Shaping a minibinder against a plant RING-type E3 ubiquitin transferase

The starting design is a helical minibinder of 74 residues, set against a RING-type E3 ubiquitin transferase from Thalictrum thalictroides. All structures are computer models, and the binding effects are predicted from them, not measured.

Target: MSNAPVIWNIPPRLFREMLTCISGVEIRQFLELLESPSLYQTLQPEDRERYQTIQPEKREQLRACLLEMEEQTETLLGPRVLVLENKGTCSICLDDMKVGDEVRTIYCDHTFHRKCISKWVEEQATCPLCRFDMYSTPMTEKESDHRV

Starting design: MKAKKKFDRIIDLIKEFFKYIGGVDESDEEFLESVMEEFEAAEESGDGEESLEEIIKKAKARLMLIFLLYKIEQ

Folding the sequences together gives this model.
Amino acid sequence: MSNAPVIWNIPPRLFREMLTCISGVEIRQFLELLESPSLYQTLQPEDRERYQTIQPEKREQLRACLLEMEEQTETLLGPRVLVLENKGTCSICLDDMKVGDEVRTIYCDHTFHRKCISKWVEEQATCPLCRFDMYSTPMTEKESDHRV
Amino acid sequence: MKAKKKFDRIIDLIKEFFKYIGGVDESDEEFLESVMEEFEAAEESGDGEESLEEIIKKAKARLMLIFLLYKIEQ
């Protein structure tokens, strides 16, 4: 029950595109900004002004949204998995995916180092190997059953 | 090359998101014009990757802020 994502009132594809452009680093930086106004100076002047209009009680809502975005960024590209036996070569960096590495197998069943695919999607939204559109999410049997 | 792809994606996302918020703030339109001009100028002058990344950071911060403000208004 608590595993359901927060419902975002925008198209799911647009939300996923945003998450690929904004890495967990940027999300973490915004969380720090909410906790410590002294980091405020990194914003442009008009952004600072808009941020200042946010009421303090709304900041807790923003924190919850940012934490959800961080969680969904980690799952956007398919499950994050630790390698238990050598899985061959990551075609992005050309190094082996060794035991203990974190990897992702995206929906077209191609596997890359977690960090490699995260950097790749900042520039390209397609699988490096087969050009599968990574913003697309295949419908699952379980998800179809619950849509009604 | 890589910086341009990242920048273009962020700009396209900001424009696409404006379709859903039901209006475009004049300051956001001015931001888009200004940041696109700044990026183009930095490319033409041959500025280093650090200069381009500074401009990209501005665009990312604006995208984040616009999105978050929209969310809390829902």

The binder's third helix lays L63, M64, F67 and L68 on a hydrophobic surface that includes target M18, I22, F30 and L62. Its first helix runs past target C21 and L14, with R9 hydrogen bonding to target T20 and Y135. From the second helix, D28 forms a salt bridge with target R50.

The first step is I66Y, at a third-helix position that only grazes target R50. Modelled in the complex, the variant is seemingly a weaker binder than the start and is dropped. The tyrosine makes no better contact, and binder K58 leaves target Q44, which hardly explains the result.

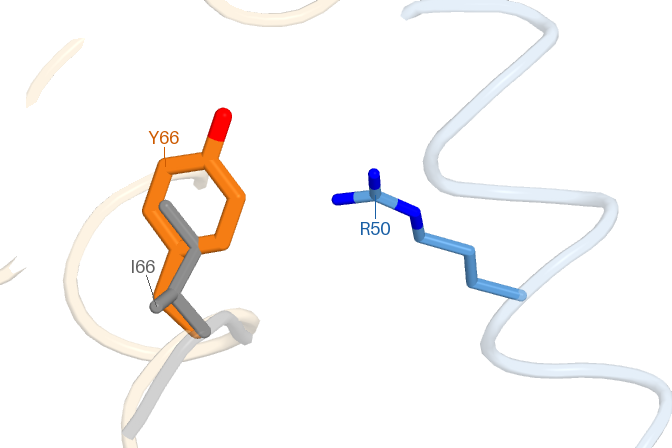
I66Y beside target R50, with the old side chain in gray, the new one in orange and target residues in blue. Here and below, any dashes link polar atoms that lie close in one sampled model; the text goes by what most predictions agree on, which may be fewer bonds.

Next is K5H/K58H/A61M/L65H. K5 and A61 make only glancing contacts, K58 rests on target Q44, and L65 on target D47 and R50. With these engineered in, the target is expected to find the binder an essentially unchanged partner, so the start stands. H5 hydrogen bonds to the backbone of target E123, M61 reaches target F30, and H65 switches to target Y51, while H58 loosens its contact. Gains and losses may cancel.

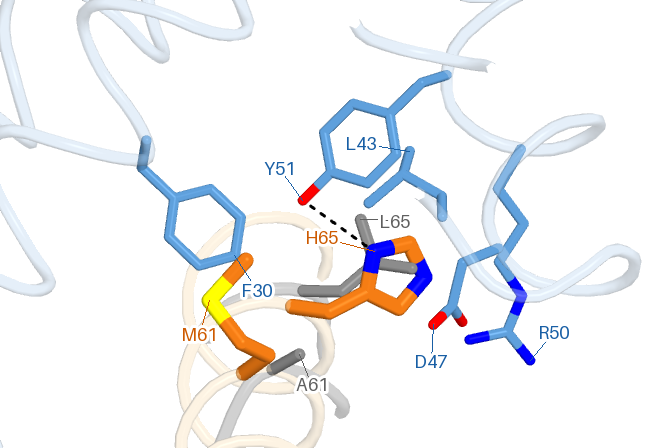
L65H and A61M with target F30, D47, R50 and Y51.

In F31L/K58E/R62A/F67M, F31 has no stable contact, K58 touches target Q44, R62 pairs with target E46 and D47, and F67 sits among target W8, I10, F15, M18 and M69. Compared with the start, the set is predicted to reduce affinity and is discarded. E58 and A62 hold nothing, and M67 misses target I10 and M69. The lost salt bridges and the lost ring are both plausible causes.

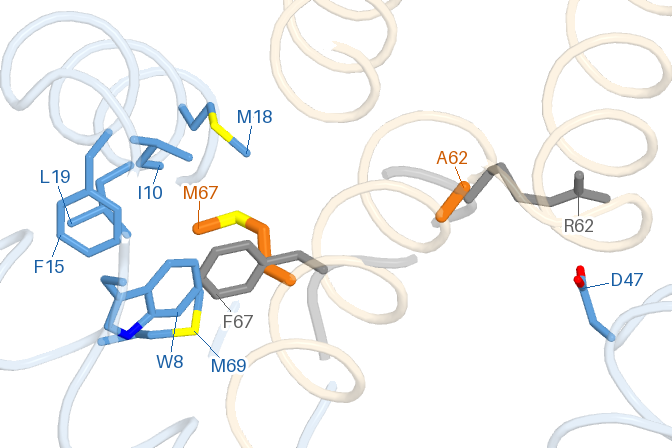
F67M and R62A with target W8, I10, F15, M18, D47 and M69.

K2S replaces a lysine near the N terminus that leans on target E123. The modelled variant is seemingly a stronger binder and becomes the best design so far. The serine has no lasting contact, but binder M1, F17 and A61 settle onto target E122, M18 and F30 respectively, while K6 lets go. The benefit is probably indirect, through a small reseating.

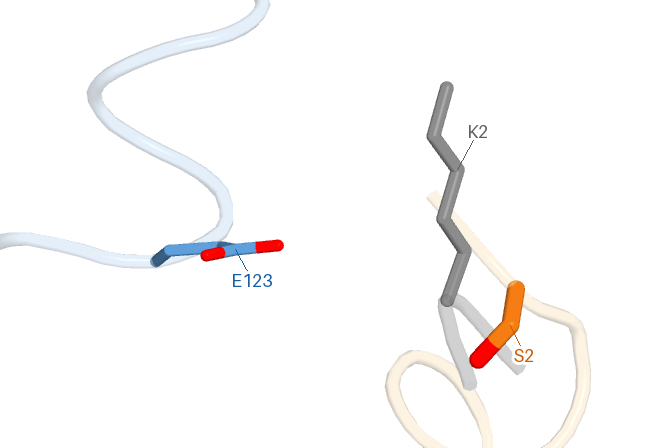
K2S beside target E123.

On that background comes K5T/K60S/A61M/F67A. K5 and K60 form salt bridges with target E123 and E26, A61 touches target F30, and F67 fills its hydrophobic pocket. The target is expected to find this a far looser partner, and it is set aside. Both bridges vanish, although S60 hydrogen bonds to target E26, and A67 retains only target W8 and M18. The emptied pocket and missing charges could each contribute.

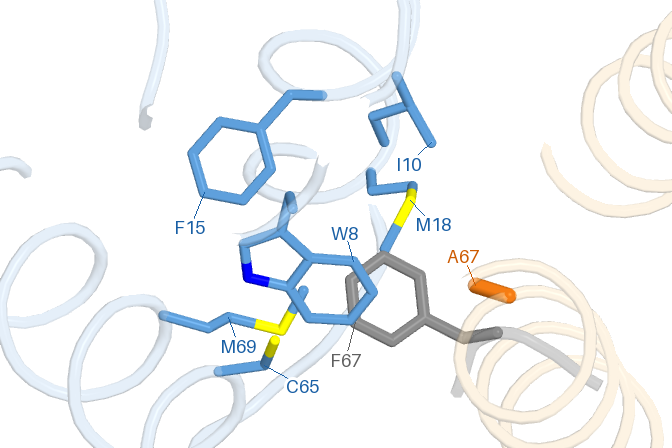
F67A among target W8, I10, F15, M18 and M69.

Y20W enlarges a first-helix ring lying on target P11 and L14. Compared with the best design so far, it is predicted to roughly preserve affinity and is not adopted. The tryptophan keeps target P11 and exchanges L14 for I10, apparently an even trade.

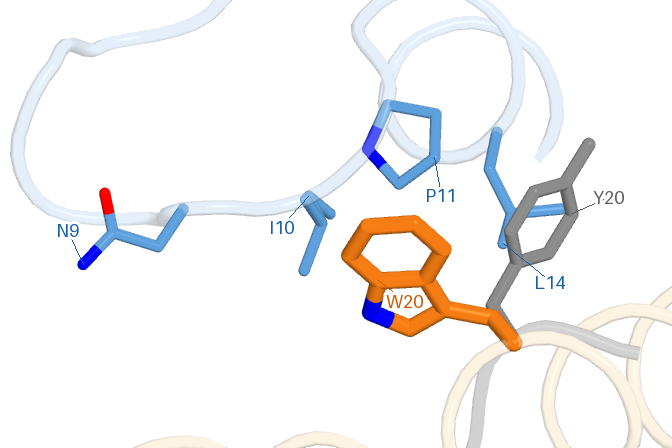
Y20W with target N9, I10, P11 and L14.

K5E reverses the charge of the lysine paired with target E123. In the model it is seemingly a weaker binder, so the lysine stays. The glutamate finds no partner, and binder L13 and F17 come away from target M18. Losing the bridge likely loosens the first helix.

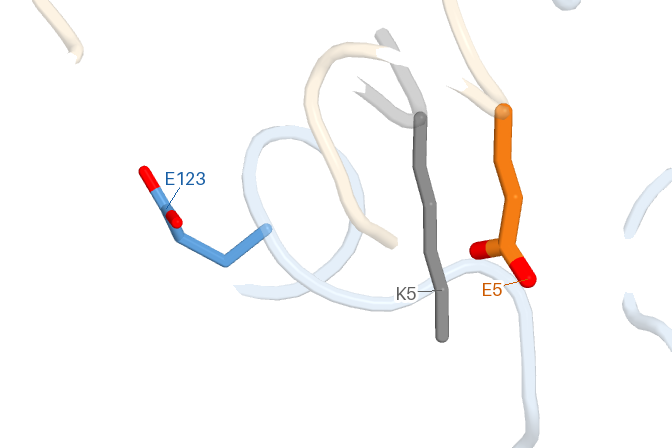
K5E beside target E123.

D25K reverses a loop charge at the edge of contact with target R50. Engineered in, it is expected to make a far looser partner, and it is rejected. The lysine lies against that arginine, and binder F17 and A61 lose contacts elsewhere. Repulsion between the positive charges is the natural reading.

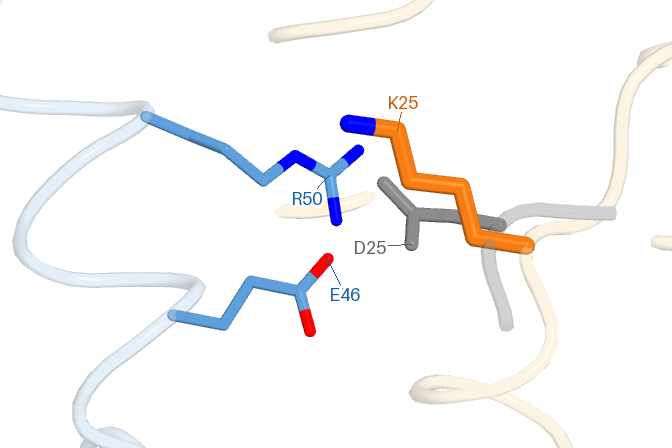
D25K near target E46 and R50.

I10T/M64L/L65F/I72A follows. Binder I10 skims target C21, M64 contacts target I22, I27 and F30, L65 lies on target D47 and R50, and I72 on target I54, K58 and L62. The set is predicted to enhance affinity and joins K2S in the best design so far. T10 and L64 keep the same neighbours, F65 adds target F30, and A72 retains only target I54. Binder D25 now forms a salt bridge with target R50. Aromatic packing at 65 is an attractive explanation, but no substitution is tested alone.

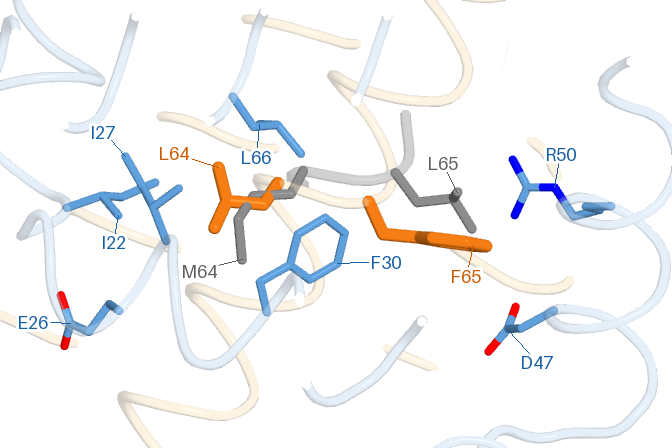
M64L and L65F with target I22, I27, F30, D47 and R50.

K71V changes a lysine that lies along target W8 and hydrogen bonds to the backbone of target V148. The modelled variant is seemingly a much weaker binder and is dropped. Valine touches target V6 and L62 instead. The position probably needs lysine's reach and polar tip, which a short branched side chain cannot supply.

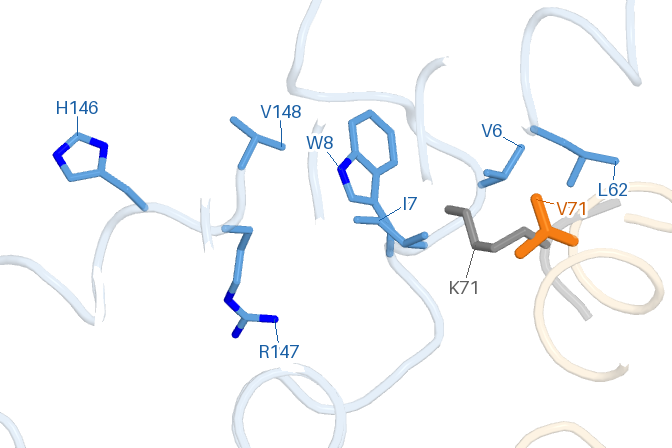
K71V with target V6, W8, L62 and V148.

E16K alters a first-helix residue resting on target L14. The target is expected to find this much the same partner, so E16 remains. The lysine keeps that contact and adds a salt bridge to target E17, but binder R9 loses its bond to the backbone of that glutamate, perhaps offsetting the gain.

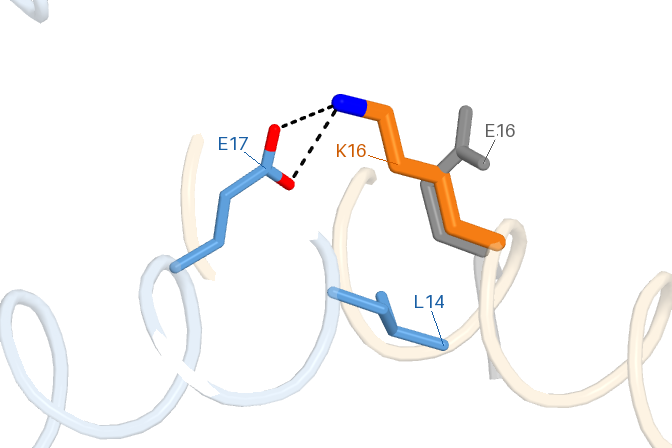
E16K with target L14 and E17.

Then comes R9V/D28Q/L64V/Y70L. R9 bonds to target T20, Y135 and nearby backbone, D28 pairs with target R50, L64 contacts target I22, I27 and F30, and Y70 lies along target W8 to I10. The combination is predicted to reduce affinity sharply and is discarded. V9 and Q28 disengage, L70 leaves its site, and V64 moves toward target M18 and M69 as the whole binder shifts. The lost polar contacts may have held it in register.

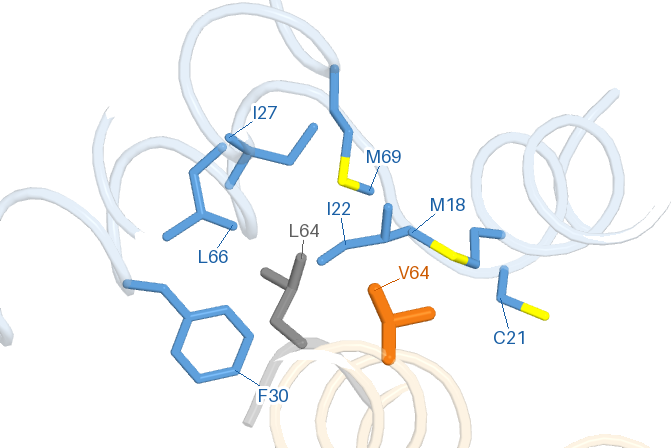
L64V among target M18, I22, I27, F30 and M69.

R9M/S27I/F67Y/Q74L changes the same arginine, a serine bonded to target R50, the ring against target F15, M18 and M69, and a loosely engaged terminal glutamine. As modelled, it is seemingly a far weaker binder and is not kept. The variant cannot be placed reliably, so contacts offer no explanation. Losing the arginine's bonds or burying a hydroxyl at 67 could be responsible.

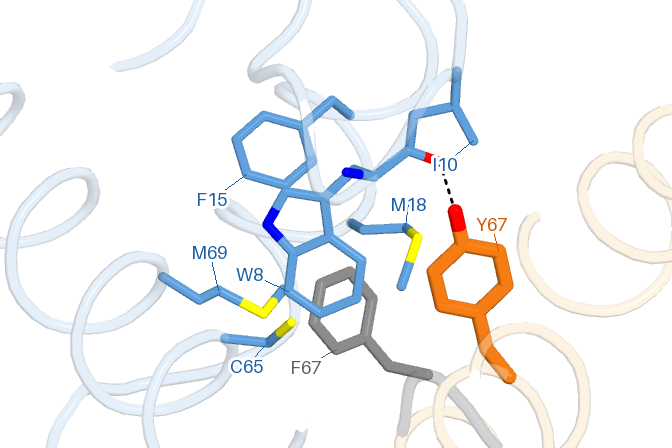
F67Y with target W8, F15, M18 and M69.

In K5R/D25Q/F65K/L68V, K5 and D25 pair with target E123 and R50, F65 covers target F30, D47 and R50, and L68 meets target F30, Y51 and L62. The target is expected to find this a looser partner, and the best design so far stands. R5 and Q25 stay in contact without their salt bridges, K65 gains one with target D47, and V68 reaches only target F30. The new bridge apparently cannot repay the lost pairing and packing.

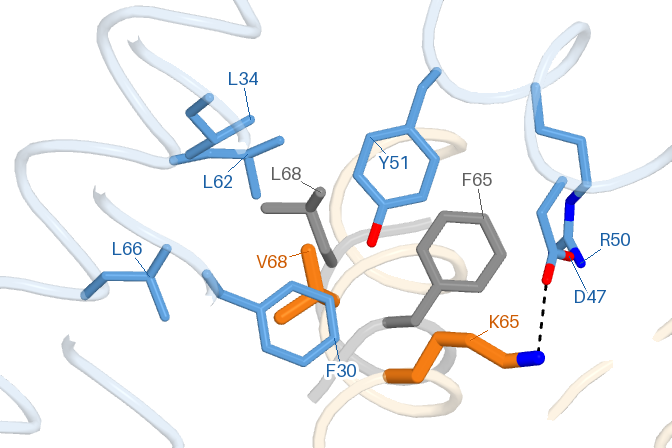
L68V and F65K with target F30, D47, R50, Y51 and L62.

K6R swaps a first-helix lysine that just brushes target E122. It is predicted to leave affinity about where it was and is not carried forward. The arginine makes no persistent contact, suggesting a peripheral position.

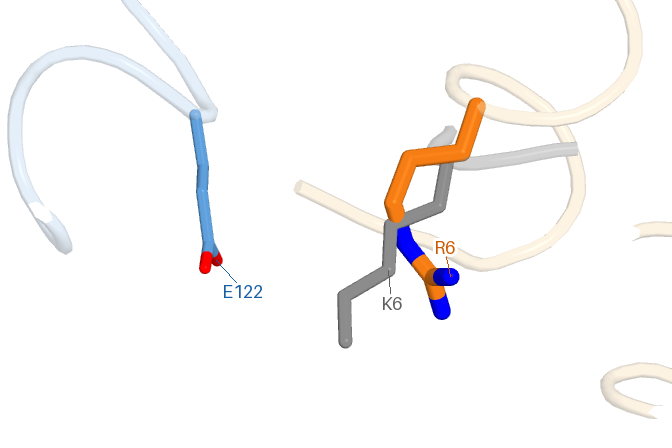
K6R near target E122.

Y20W is tried again on the updated background, where the tyrosine still lies on target P11 and L14. The modelled variant is seemingly no different as a binder, and tyrosine stays. Tryptophan covers target N9 to P11 and bonds to the backbone of target N9, while binder R9 and Y70 give up backbone bonds. Again it looks like an exchange.

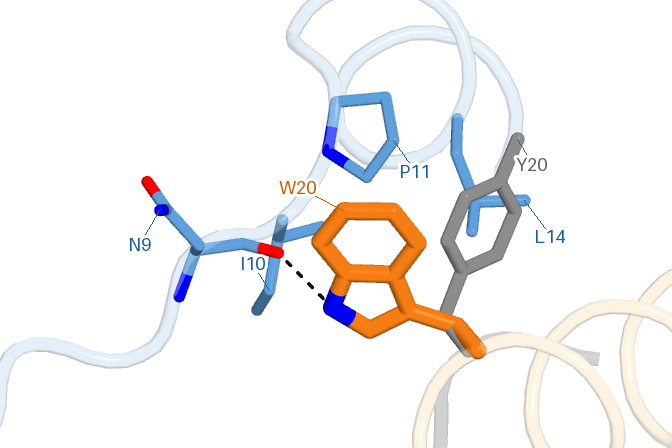
Y20W alongside target N9, I10, P11 and L14.

K60F replaces the third-helix lysine that pairs with target E26 and bonds to the backbone of target C21. With it engineered in, the target is expected to find a far looser partner, and it is rejected. No dependable placement emerges, but phenylalanine can make neither polar interaction, which is the likely cost.

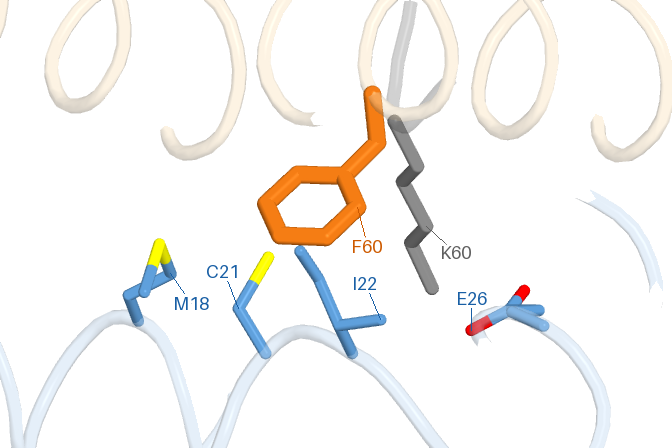
K60F, laid onto the earlier design's pose, with target M18, C21, I22 and E26.

The best design overall carries K2S/I10T/M64L/L65F/I72A. It is predicted to bind far better than the start, with a confidently modelled interface.

Final design: MSAKKKFDRTIDLIKEFFKYIGGVDESDEEFLESVMEEFEAAEESGDGEESLEEIIKKAKARLLFIFLLYKAEQ

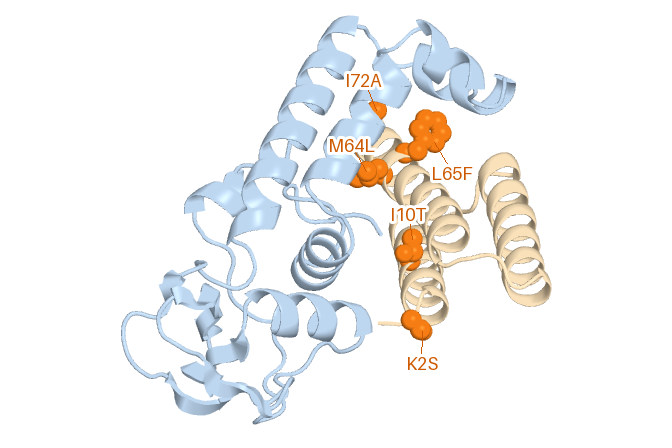
The final complex, with the target in pale blue, the binder in pale orange and side chains that differ from the start as orange spheres.

For this target, the predictions favor a hydrophobic face on the binder's third helix: leucines at 63, 64 and 68 and phenylalanines at 65 and 67, covering the surface around target M18, I22 and F30. Every set that replaces F67 fares worse, though none isolates it. Around this core they favor lysines at 5, 60 and 71, facing target E123, E26 and W8 respectively, each supported by a single substitution. They also favor acidic residues at 25 and 28 beside target R50 and a hydrogen-bonding arginine at 9, with the evidence for 9 and 28 coming from combined changes.

Binder positions 6, 16 and 20 tolerate the substitutions tried without predicted gain, and serine is preferred to lysine at 2. The things to avoid are positive charge at 25, negative charge at 5, hydrophobic replacements for the lysines at 60 and 71, and probably smaller side chains at 67 and 68.